The starting design was an antibody Fv modelled against a LysR family transcriptional regulator from Pseudomonadota, possibly a single domain of that protein. All structures and binding outcomes described here were computed, and none was measured.

Target: MENDPRLSLRLHFDSLTFGRGKADLLQAIAEEGSISAAGRRLGMSYRRAWALVEEMNRHFRAPLVESARGGAGGGGAGLTDLGRAVLGEYRALESLVRGAPQLAALRDMLARK

Starting Fv: VH: QVQLVQSGAEVKKPGSSVKVSCKASGGSISKHIISWVRQAPGQGLEWMGWIHPKEGEINYAQKFQGRVIITADESSNTAYMELNSLKSEDTAVYYCAKVDFRVKRRGGKLIFEEEVIWGQGTMVTVSS VL: DIVLTQTPLSLPVSLGDQASISCRSSQSLEDDDGYPDVHWYLQKPGQSPKLLIYKNSYRASGVPDRFSGSGSGTDFTLKISRVEAEDLGVYFCSQDAGGDSITFGAGTKLELK

Here is the predicted structure of the unmutated complex.
Amino acid sequence: MENDPRLSLRLHFDSLTFGRGKADLLQAIAEEGSISAAGRRLGMSYRRAWALVEEMNRHFRAPLVESARGGAGGGGAGLTDLGRAVLGEYRALESLVRGAPQLAALRDMLARK
Amino acid sequence: QVQLVQSGAEVKKPGSSVKVSCKASGGSISKHIISWVRQAPGQGLEWMGWIHPKEGEINYAQKFQGRVIITADESSNTAYMELNSLKSEDTAVYYCAKVDFRVKRRGGKLIFEEEVIWGQGTMVTVSS
Amino acid sequence: DIVLTQTPLSLPVSLGDQASISCRSSQSLEDDDGYPDVHWYLQKPGQSPKLLIYKNSYRASGVPDRFSGSGSGTDFTLKISRVEAEDLGVYFCSQDAGGDSITFGAGTKLELK
Repeated sequence: MENDPRLSLRLHFDSLTFGRGKADLLQAIAEEGSISAAGRRLGMSYRRAWALVEEMNRHFRAPLVESARGGAGGGGAGLTDLGRAVLGEYRALESLVRGAPQLAALRDMLARK
Repeated sequence: QVQLVQSGAEVKKPGSSVKVSCKASGGSISKHIISWVRQAPGQGLEWMGWIHPKEGEINYAQKFQGRVIITADESSNTAYMELNSLKSEDTAVYYCAKVDFRVKRRGGKLIFEEEVIWGQGTMVTVSS
Repeated sequence: DIVLTQTPLSLPVSLGDQASISCRSSQSLEDDDGYPDVHWYLQKPGQSPKLLIYKNSYRASGVPDRFSGSGSGTDFTLKISRVEAEDLGVYFCSQDAGGDSITFGAGTKLELK
């Protein structure tokens, strides 16, 4: 955990790039219940958060994020079933890489101080 | 094609208010960010704030916090910007701009494009 | 607020010249997905601004391929490979990567010598 390298896993699906930024945004939306609150938590402007959601919703076969009425501030949002699945698969890929014995081997090859 | 048509030029006295309208045609404003930007004569662009009507999200530039009110009326497809306590330095052209996205399929690929559509501008002159 | 500094403020050219306009931000605009939210606009005399480049390097619809954007971190550049008469006007960079607000550079006037 504290000894794990910083992982930057980025997937390119034609014109869609899906990486930690989009995964973190999906997770923040699920946890915060709105795009604006998710953006604030991530240090991301609302416009950027909204644009990333639009990009994802238009690239997958169905939307990943849907509006939910009645949230604080007049709006709300949550993940669809597909959104939860996409997030889950990306996190599973991250976990698979973090569990790889090659990471321990690479760490053993680093210079020691 | 989406167009944004703004209300006409206005001449105002210091201390008064102005409300500029921005009506969309050929597309809805409800699911899009509408930004307001001004430009003093011979000067650069200055962002004032934006609204996302469907999400109910609004954000104001700190310089204008407390003086600007941005609203939208989905039934008339019109956004509004009201600037209060006008000063001579508020003399400017005021623009609305709509952020939009398009997705095209070309050879089995999805191509995601961003577009920003600007209104024609509204000159507001503040003079005694 | 993130300050954008454009240089030069005035760029005299002959038609057919290559032109290069710099935009430097007061803070890094890097993100994990590699698409800085830096945008370029052209404003011709008496007209509204028009989007040329979005997310640093993507040309807006209908923008000729003689326009290109590049850069990372704090340094961004708009290039015009062969200036045409219709390219004359004022160029603005903008950013919306920060969590607070949208900002613009002061502008660069592209004009004939």

Numbering runs sequentially along each chain. Antibody residues are marked VH or VL, and unmarked residues belong to the target.

The Fv sat along a target helix running from Y46 to H59. VH I33, H52, V99 and F101 surrounded W50, VH W50 and E57 lay against Y46, and VH F112 covered the helix's far end. Acidic side chains met its arginines, with VH E114 and VL D96 pairing with R47, and VL D31 and D37 with R48.

The first round combined VH E55->Y and VH V103->L, a predicted improvement in binding over the starting design. VH E55, in CDR-H2, had touched Y46 and hydrogen-bonded to S67. The tyrosine instead rested on I35, S67 and A77 and made a backbone hydrogen bond with G76, suggesting that this partly nonpolar patch suited a ring. VH L103, in CDR-H3, kept R58 and also reached H59. Either substitution could have contributed, and both entered the current lead.

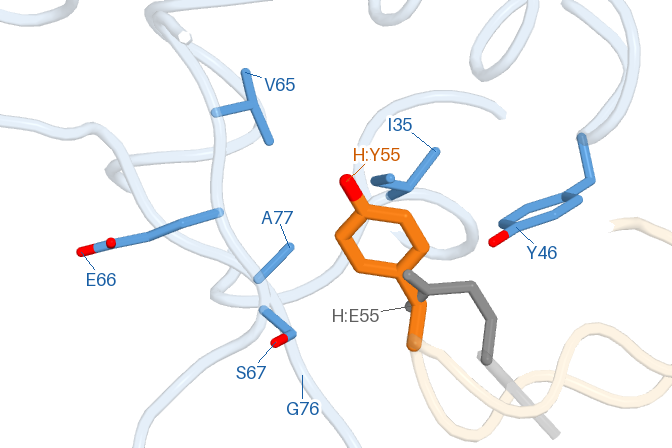
VH E55->Y near target I35, Y46, S67 and A77, with the old side chain gray, the new one orange and target residues blue. The close-ups each come from a single predicted structure, whose polar contacts are dashed; a bond that most other predictions lack is treated as absent in the text.

With VH H52->A and VL D33->K, predicted affinity held, and the lead was unchanged. The alanine still touched Y46 but lost the histidine's hydrogen bond to it and its packing on W50. VH Y55 moved onto W50, perhaps compensating. In CDR-L1, VL K33 lay against R48 despite their like charges, where the aspartate had made no stable contact.

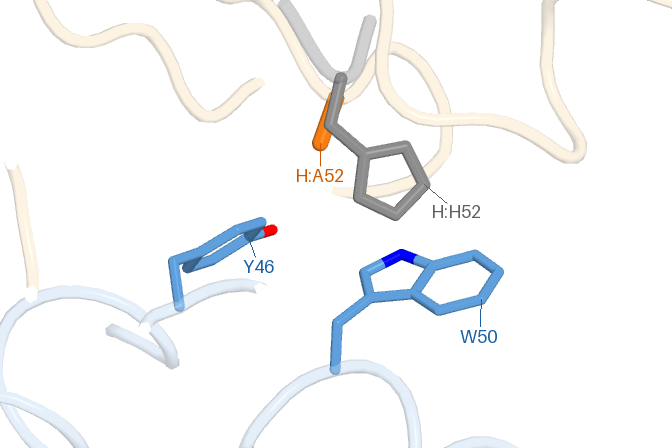
VH H52->A beside target Y46 and W50.

The variant carrying VH H32->N and VH K54->Y showed a gain in computed affinity. VH K54 had only grazed S67, whereas the tyrosine lay along the strand at E66 and S67 and formed hydrogen bonds with S67. Neighboring VH Y55 added W50 and V65. VH position 32 merely brushed W50 before and after, so the new ring was the likelier cause, though it was not tested alone. This variant became the current lead.

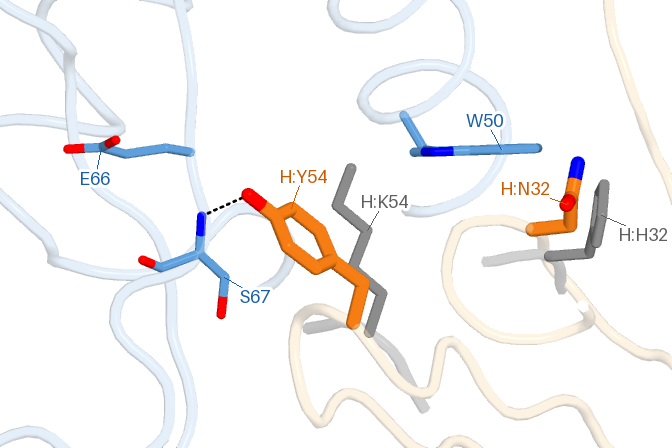
VH K54->Y and VH H32->N with target W50, E66 and S67.

When VH Y55->M and VH L103->R were made, binding was expected to be far poorer. Methionine preserved the tyrosine's contacts except for A77. VH R103 lost the leucine's hold on R58 and H59, possibly repelled by the former, and VH H52 lost its hydrogen bond to W50. A flexible chain may fill a site less well than a ring, but the contacts did not fully explain so large a drop. The pair was discarded.

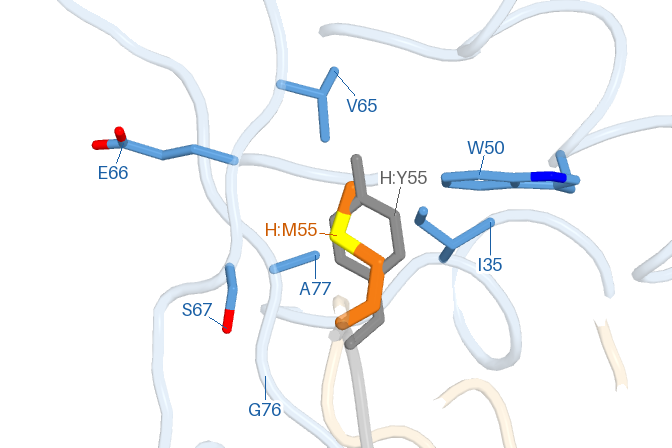
VH Y55->M among target I35, W50, V65, E66, S67 and A77.

In terms of predicted binding, VL D32->E with VL D100->Q was neither a gain nor a loss, and neither was kept. VL E32 gave up the aspartate's salt bridge to R48 and only skimmed R20. In CDR-L3, VL position 100 traded glancing contact with S45 and Y46 for glancing contact with R40. The lost bridge seemed dispensable, perhaps because other acids attended R48.

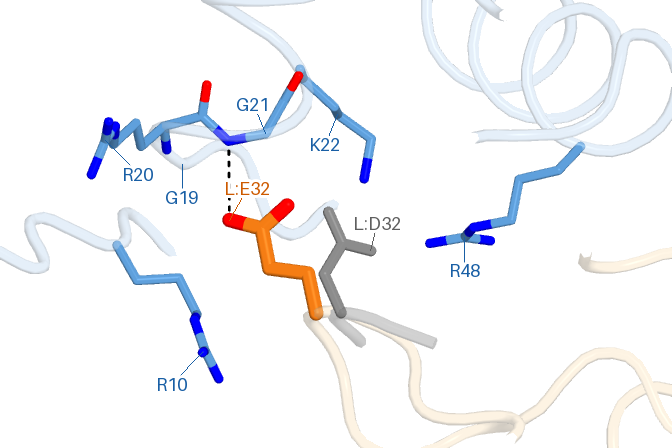
VL D32->E near target R20 and R48.

As a result of VH F101->D and VL D32->Y, modelled affinity decreased, and the lead stood. The CDR-H3 phenylalanine had covered W50, A51 and E54 while its backbone bonded to R58. Aspartate retained only W50, and the adjacent VH D100 lost its salt bridge to R58. VL Y32 exchanged the R48 bridge for packing on G21 and M44. Replacing a broad nonpolar face with a small charge near acidic E54 was a plausible cause.

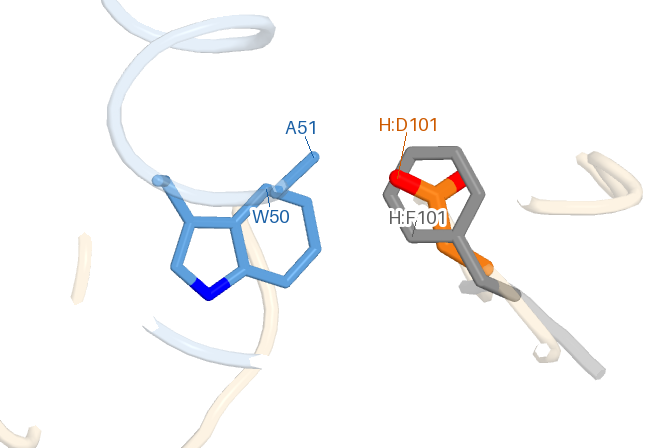
VH F101->D at target W50 and A51, with the old binder laid onto the new pose.

The next variant, VH V99->D with VL D33->L, showed essentially no change in predicted affinity and was set aside. VH D99 kept the valine's contact with W50 and added a salt bridge to R47. VL L33 lost a bridge to R48 but nestled against R48 and L52. The effects may have cancelled, or both positions may simply have been tolerant.

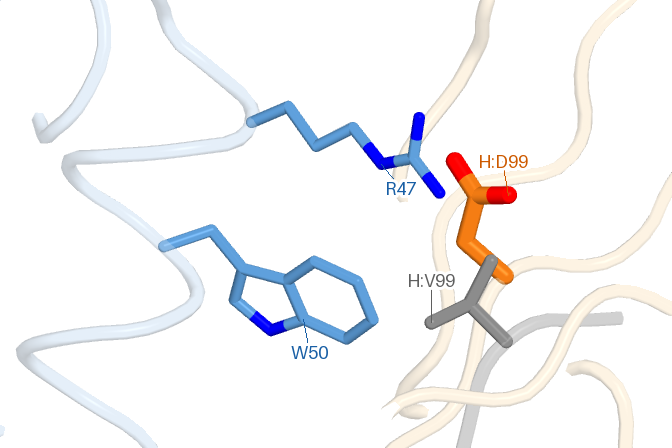
VH V99->D beside target R47 and W50.

With VH Y54->M, VH F101->I and VL D31->S, binding was likely to be poorer by prediction, and the trio was dropped. VH M54 kept a backbone bond to S67 but no longer lay along the strand. VH I101 held W50 and A51 and picked up R47, while losing E54 and R58. VL S31 surrendered the salt bridge to R48. Each substitution removed something, so the cost could not be assigned to one.

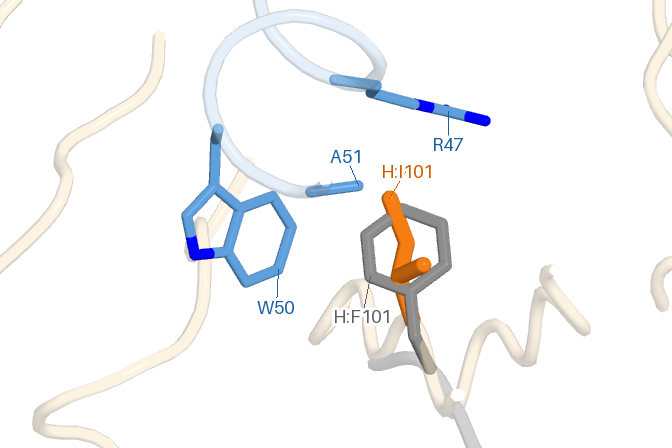
VH F101->I at target R47, W50 and A51, with the old binder laid onto the new pose.

VH Y55->R together with VL D32->Y was a large step backward in modelled binding, and was rejected. The arginine left I35, W50, V65, E66 and A77 and hydrogen-bonded to the backbone of A68, G75 and G76. The pose shifted, and VH Y54 slid toward R69, losing its bonds to S67. VL Y32 again swapped R48 for G21 and M44. New polar bonds to a glycine-rich loop appeared to be poor payment for the ring's packing.

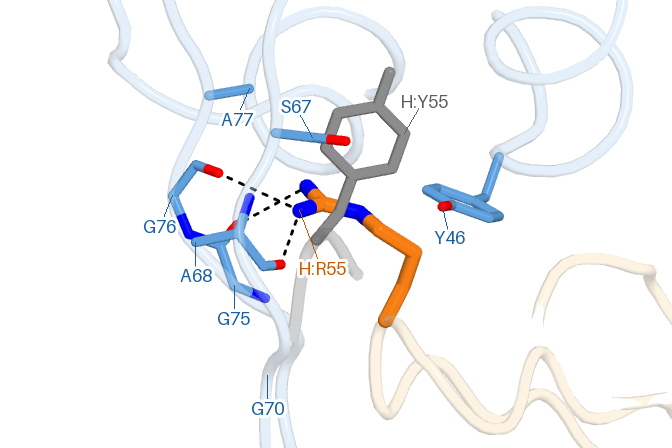
VH Y55->R near target S67, A68, G75 and G76.

Following VL D31->E, VL D32->S and VL D96->E, predicted affinity increased. VL E31 preserved both packing and a salt bridge with R48, while VL S32 let go of the target. VL E96, in CDR-L3, kept the bridge to R47 and now lay against S45 instead of bonding to it through the backbone. VH E57 also gained hydrogen bonds to S34 and Y46. The longer acids may have met the arginines more comfortably, though the contacts gave no clear explanation. All three joined the current lead.

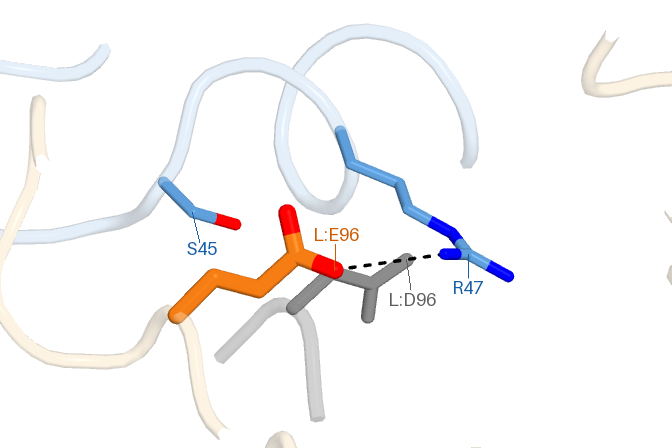
VL D96->E beside target S45 and R47.

The combination of VH H52->L, VH E57->V and VL A97->N gave a steep loss in computed affinity and was abandoned. VH L52 still touched Y46 and W50 but could not hydrogen-bond to the latter. VH V57 kept contact with Y46 alone, forfeiting the glutamate's bonds to S34, S36 and Y46. VL N97 just reached R48, where alanine had been out of contact. Since alanine had been tolerated at VH position 52, the missing histidine alone seemed an insufficient cause. Removing both polar CDR-H2 side chains may have mattered more.

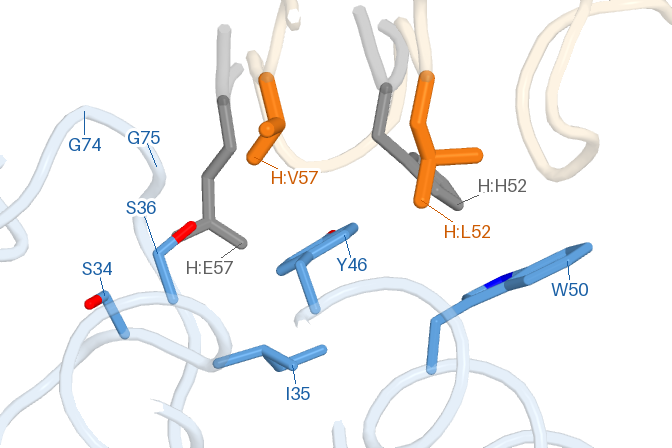
VH E57->V and VH H52->L with target S34, S36, Y46 and W50.

When VH N32->R, VH I33->A and VH F101->I were introduced, the model indicated poorer binding, so the lead stayed. In CDR-H1, VH R32 settled onto W50, but VH A33 lost the isoleucine's packing across Y46, R47 and W50. VH I101 again gained R47 at the expense of E54 and R58. Thinner nonpolar cover over the helix was the likely cost.

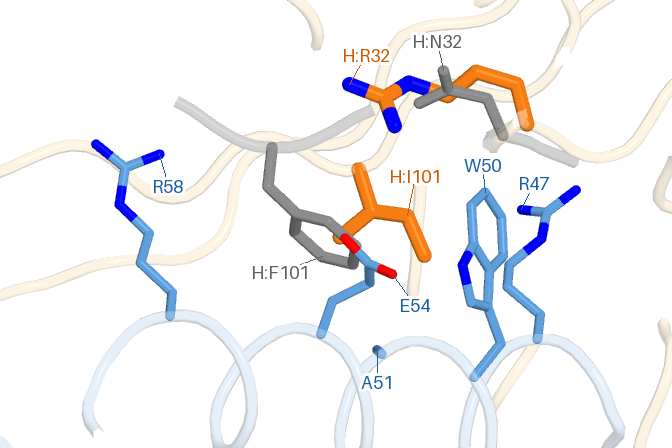
VH F101->I and VH N32->R with target R47, W50, A51, E54 and R58.

For predicted binding, VH E57->K with VH V99->L was a step backward from the current lead and was not kept. The lysine left S34, S36 and Y46 and only grazed G75. VH L99 touched R47 and W50 just as valine had, although VH I33 lost R47. The vacated polar site was the more conspicuous change.

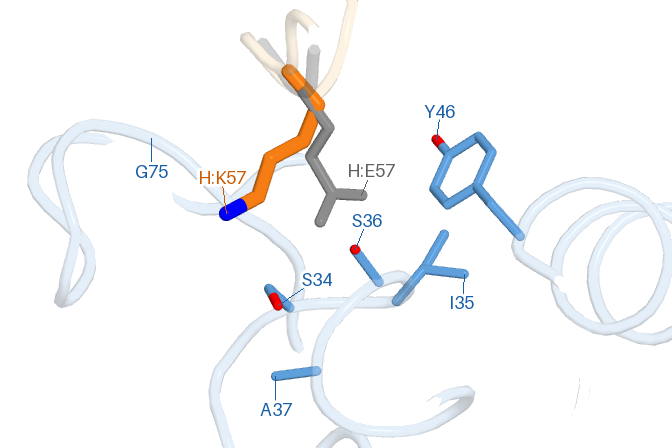
VH E57->K near target S34, S36, Y46 and G75.

After VH V99->L and VH K104->R, expected affinity held, leaving the lead in place. The leucine again matched valine's contacts, and VH position 104 made no lasting contact with either side chain. VH E57 rearranged its hydrogen bonds but stayed engaged. This pointed to the lysine, or its pairing with leucine, as the previous round's problem.

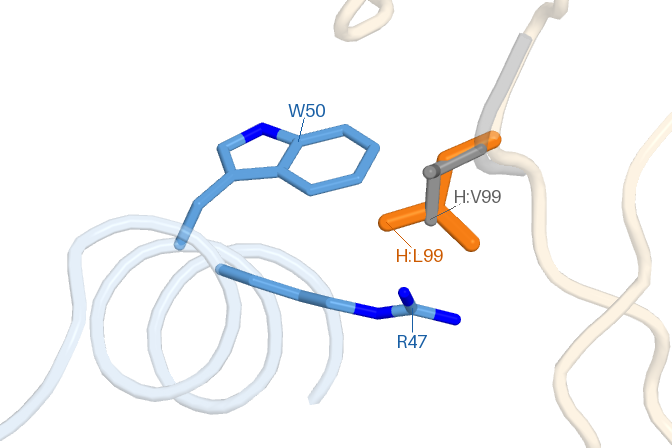
VH V99->L beside target R47 and W50.

The variant with VH P53->Q and VH E57->K brought no appreciable change in modelled affinity and was not adopted. VH Q53 lost the proline's backbone bond to R69. This time VH K57 stayed against S36 and Y46 and hydrogen-bonded to S36, despite the nearby positive charge of R40. Keeping a polar contact at this site therefore seemed more important than the sign of the charge.

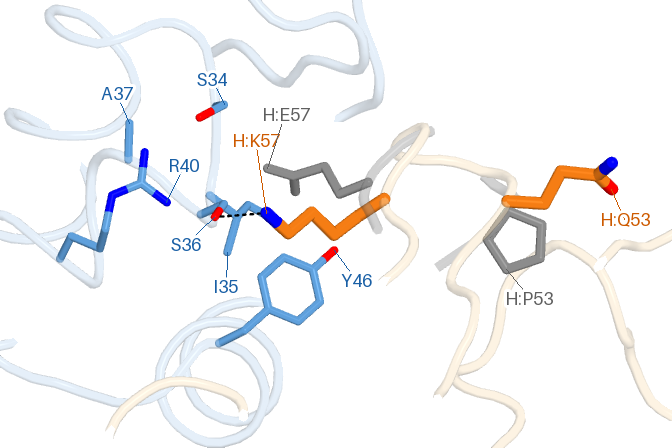
VH E57->K and VH P53->Q near target S34, S36, R40 and Y46.

With VH R102->S and VL G99->L, binding was predicted to be comparable, and the lead was retained. VH S102 brushed R58, where the arginine had made no stable contact. VL L99 lost the glycine's faint contact with M44, S45 and Y46. Both positions appeared peripheral.

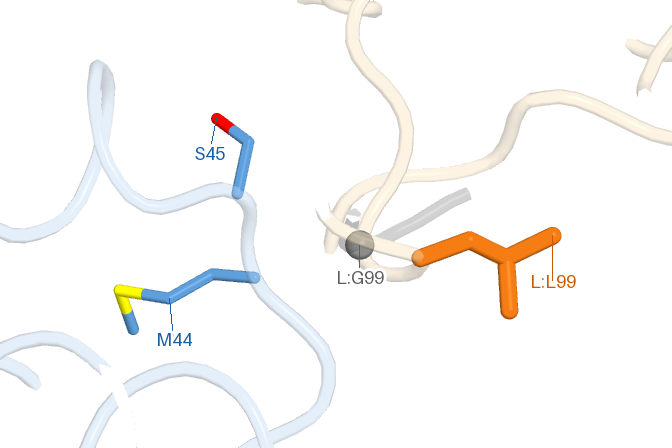
VL G99->L near target M44 and S45.

In terms of computed binding, VH Y55->S with VH R102->N fell far behind the current lead and was discarded. Serine gave up all the tyrosine's packing, leaving a backbone bond to G75. VH Y54 drifted from E66 toward R69, and VH H52 came off W50. VH N102 only grazed R58, much as the tolerated serine had, which implicated the loss of the tyrosine.

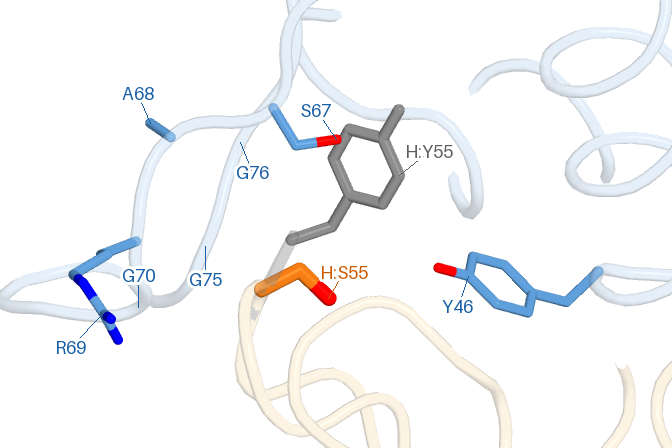
VH Y55->S near target Y46, S67 and G75.

The best design overall came from round ten. It carried VH H32->N, K54->Y, E55->Y and V103->L, along with VL D31->E, D32->S and D96->E. Its predicted binding was far better than the starting design's, although confidence in the modelled interface was only moderate.

Final Fv: VH: QVQLVQSGAEVKKPGSSVKVSCKASGGSISKNIISWVRQAPGQGLEWMGWIHPYYGEINYAQKFQGRVIITADESSNTAYMELNSLKSEDTAVYYCAKVDFRLKRRGGKLIFEEEVIWGQGTMVTVSS VL: DIVLTQTPLSLPVSLGDQASISCRSSQSLEESDGYPDVHWYLQKPGQSPKLLIYKNSYRASGVPDRFSGSGSGTDFTLKISRVEAEDLGVYFCSQEAGGDSITFGAGTKLELK

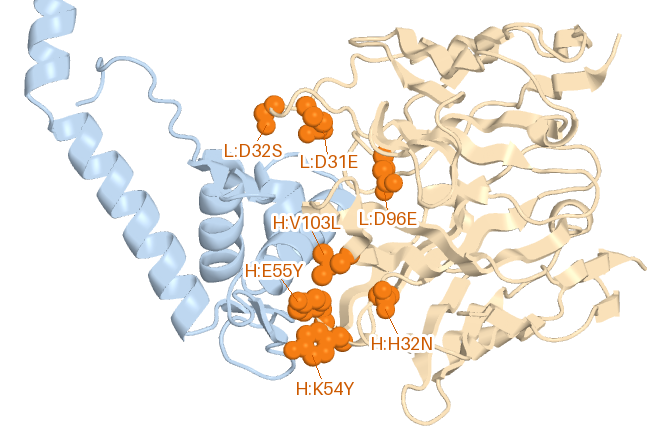
The final complex, with the target pale blue, the binder pale orange and side chains that differ from the start as orange spheres.

The predictions favored aromatic cover of the target's strand and central helix. Tyrosine at VH position 55 spanned I35, V65 to S67 and A77, and every variant replacing it with methionine, arginine or serine fared far worse. VH Y54 extended that cover. On the helix, VH F101 and I33 enclosed W50 and its neighbors, while VH F112 covered E54 to H59. Because substitutions always came in groups, these individual assignments remained inferences.

Around this core, the models favored a polar side chain at VH position 57 able to hold S36 and Y46, with glutamate the safest choice. They also favored acids facing the arginines: VL E96 and VH E114 at R47, VL E31 and D37 at R48, and VH D100 at R58. VH positions 99, 102 and 104 and VL position 33 offered more freedom. The changes to avoid, by these predictions, were removing the rings at VH positions 54, 55 and 101, shrinking VH I33, and making VH positions 52 and 57 nonpolar together.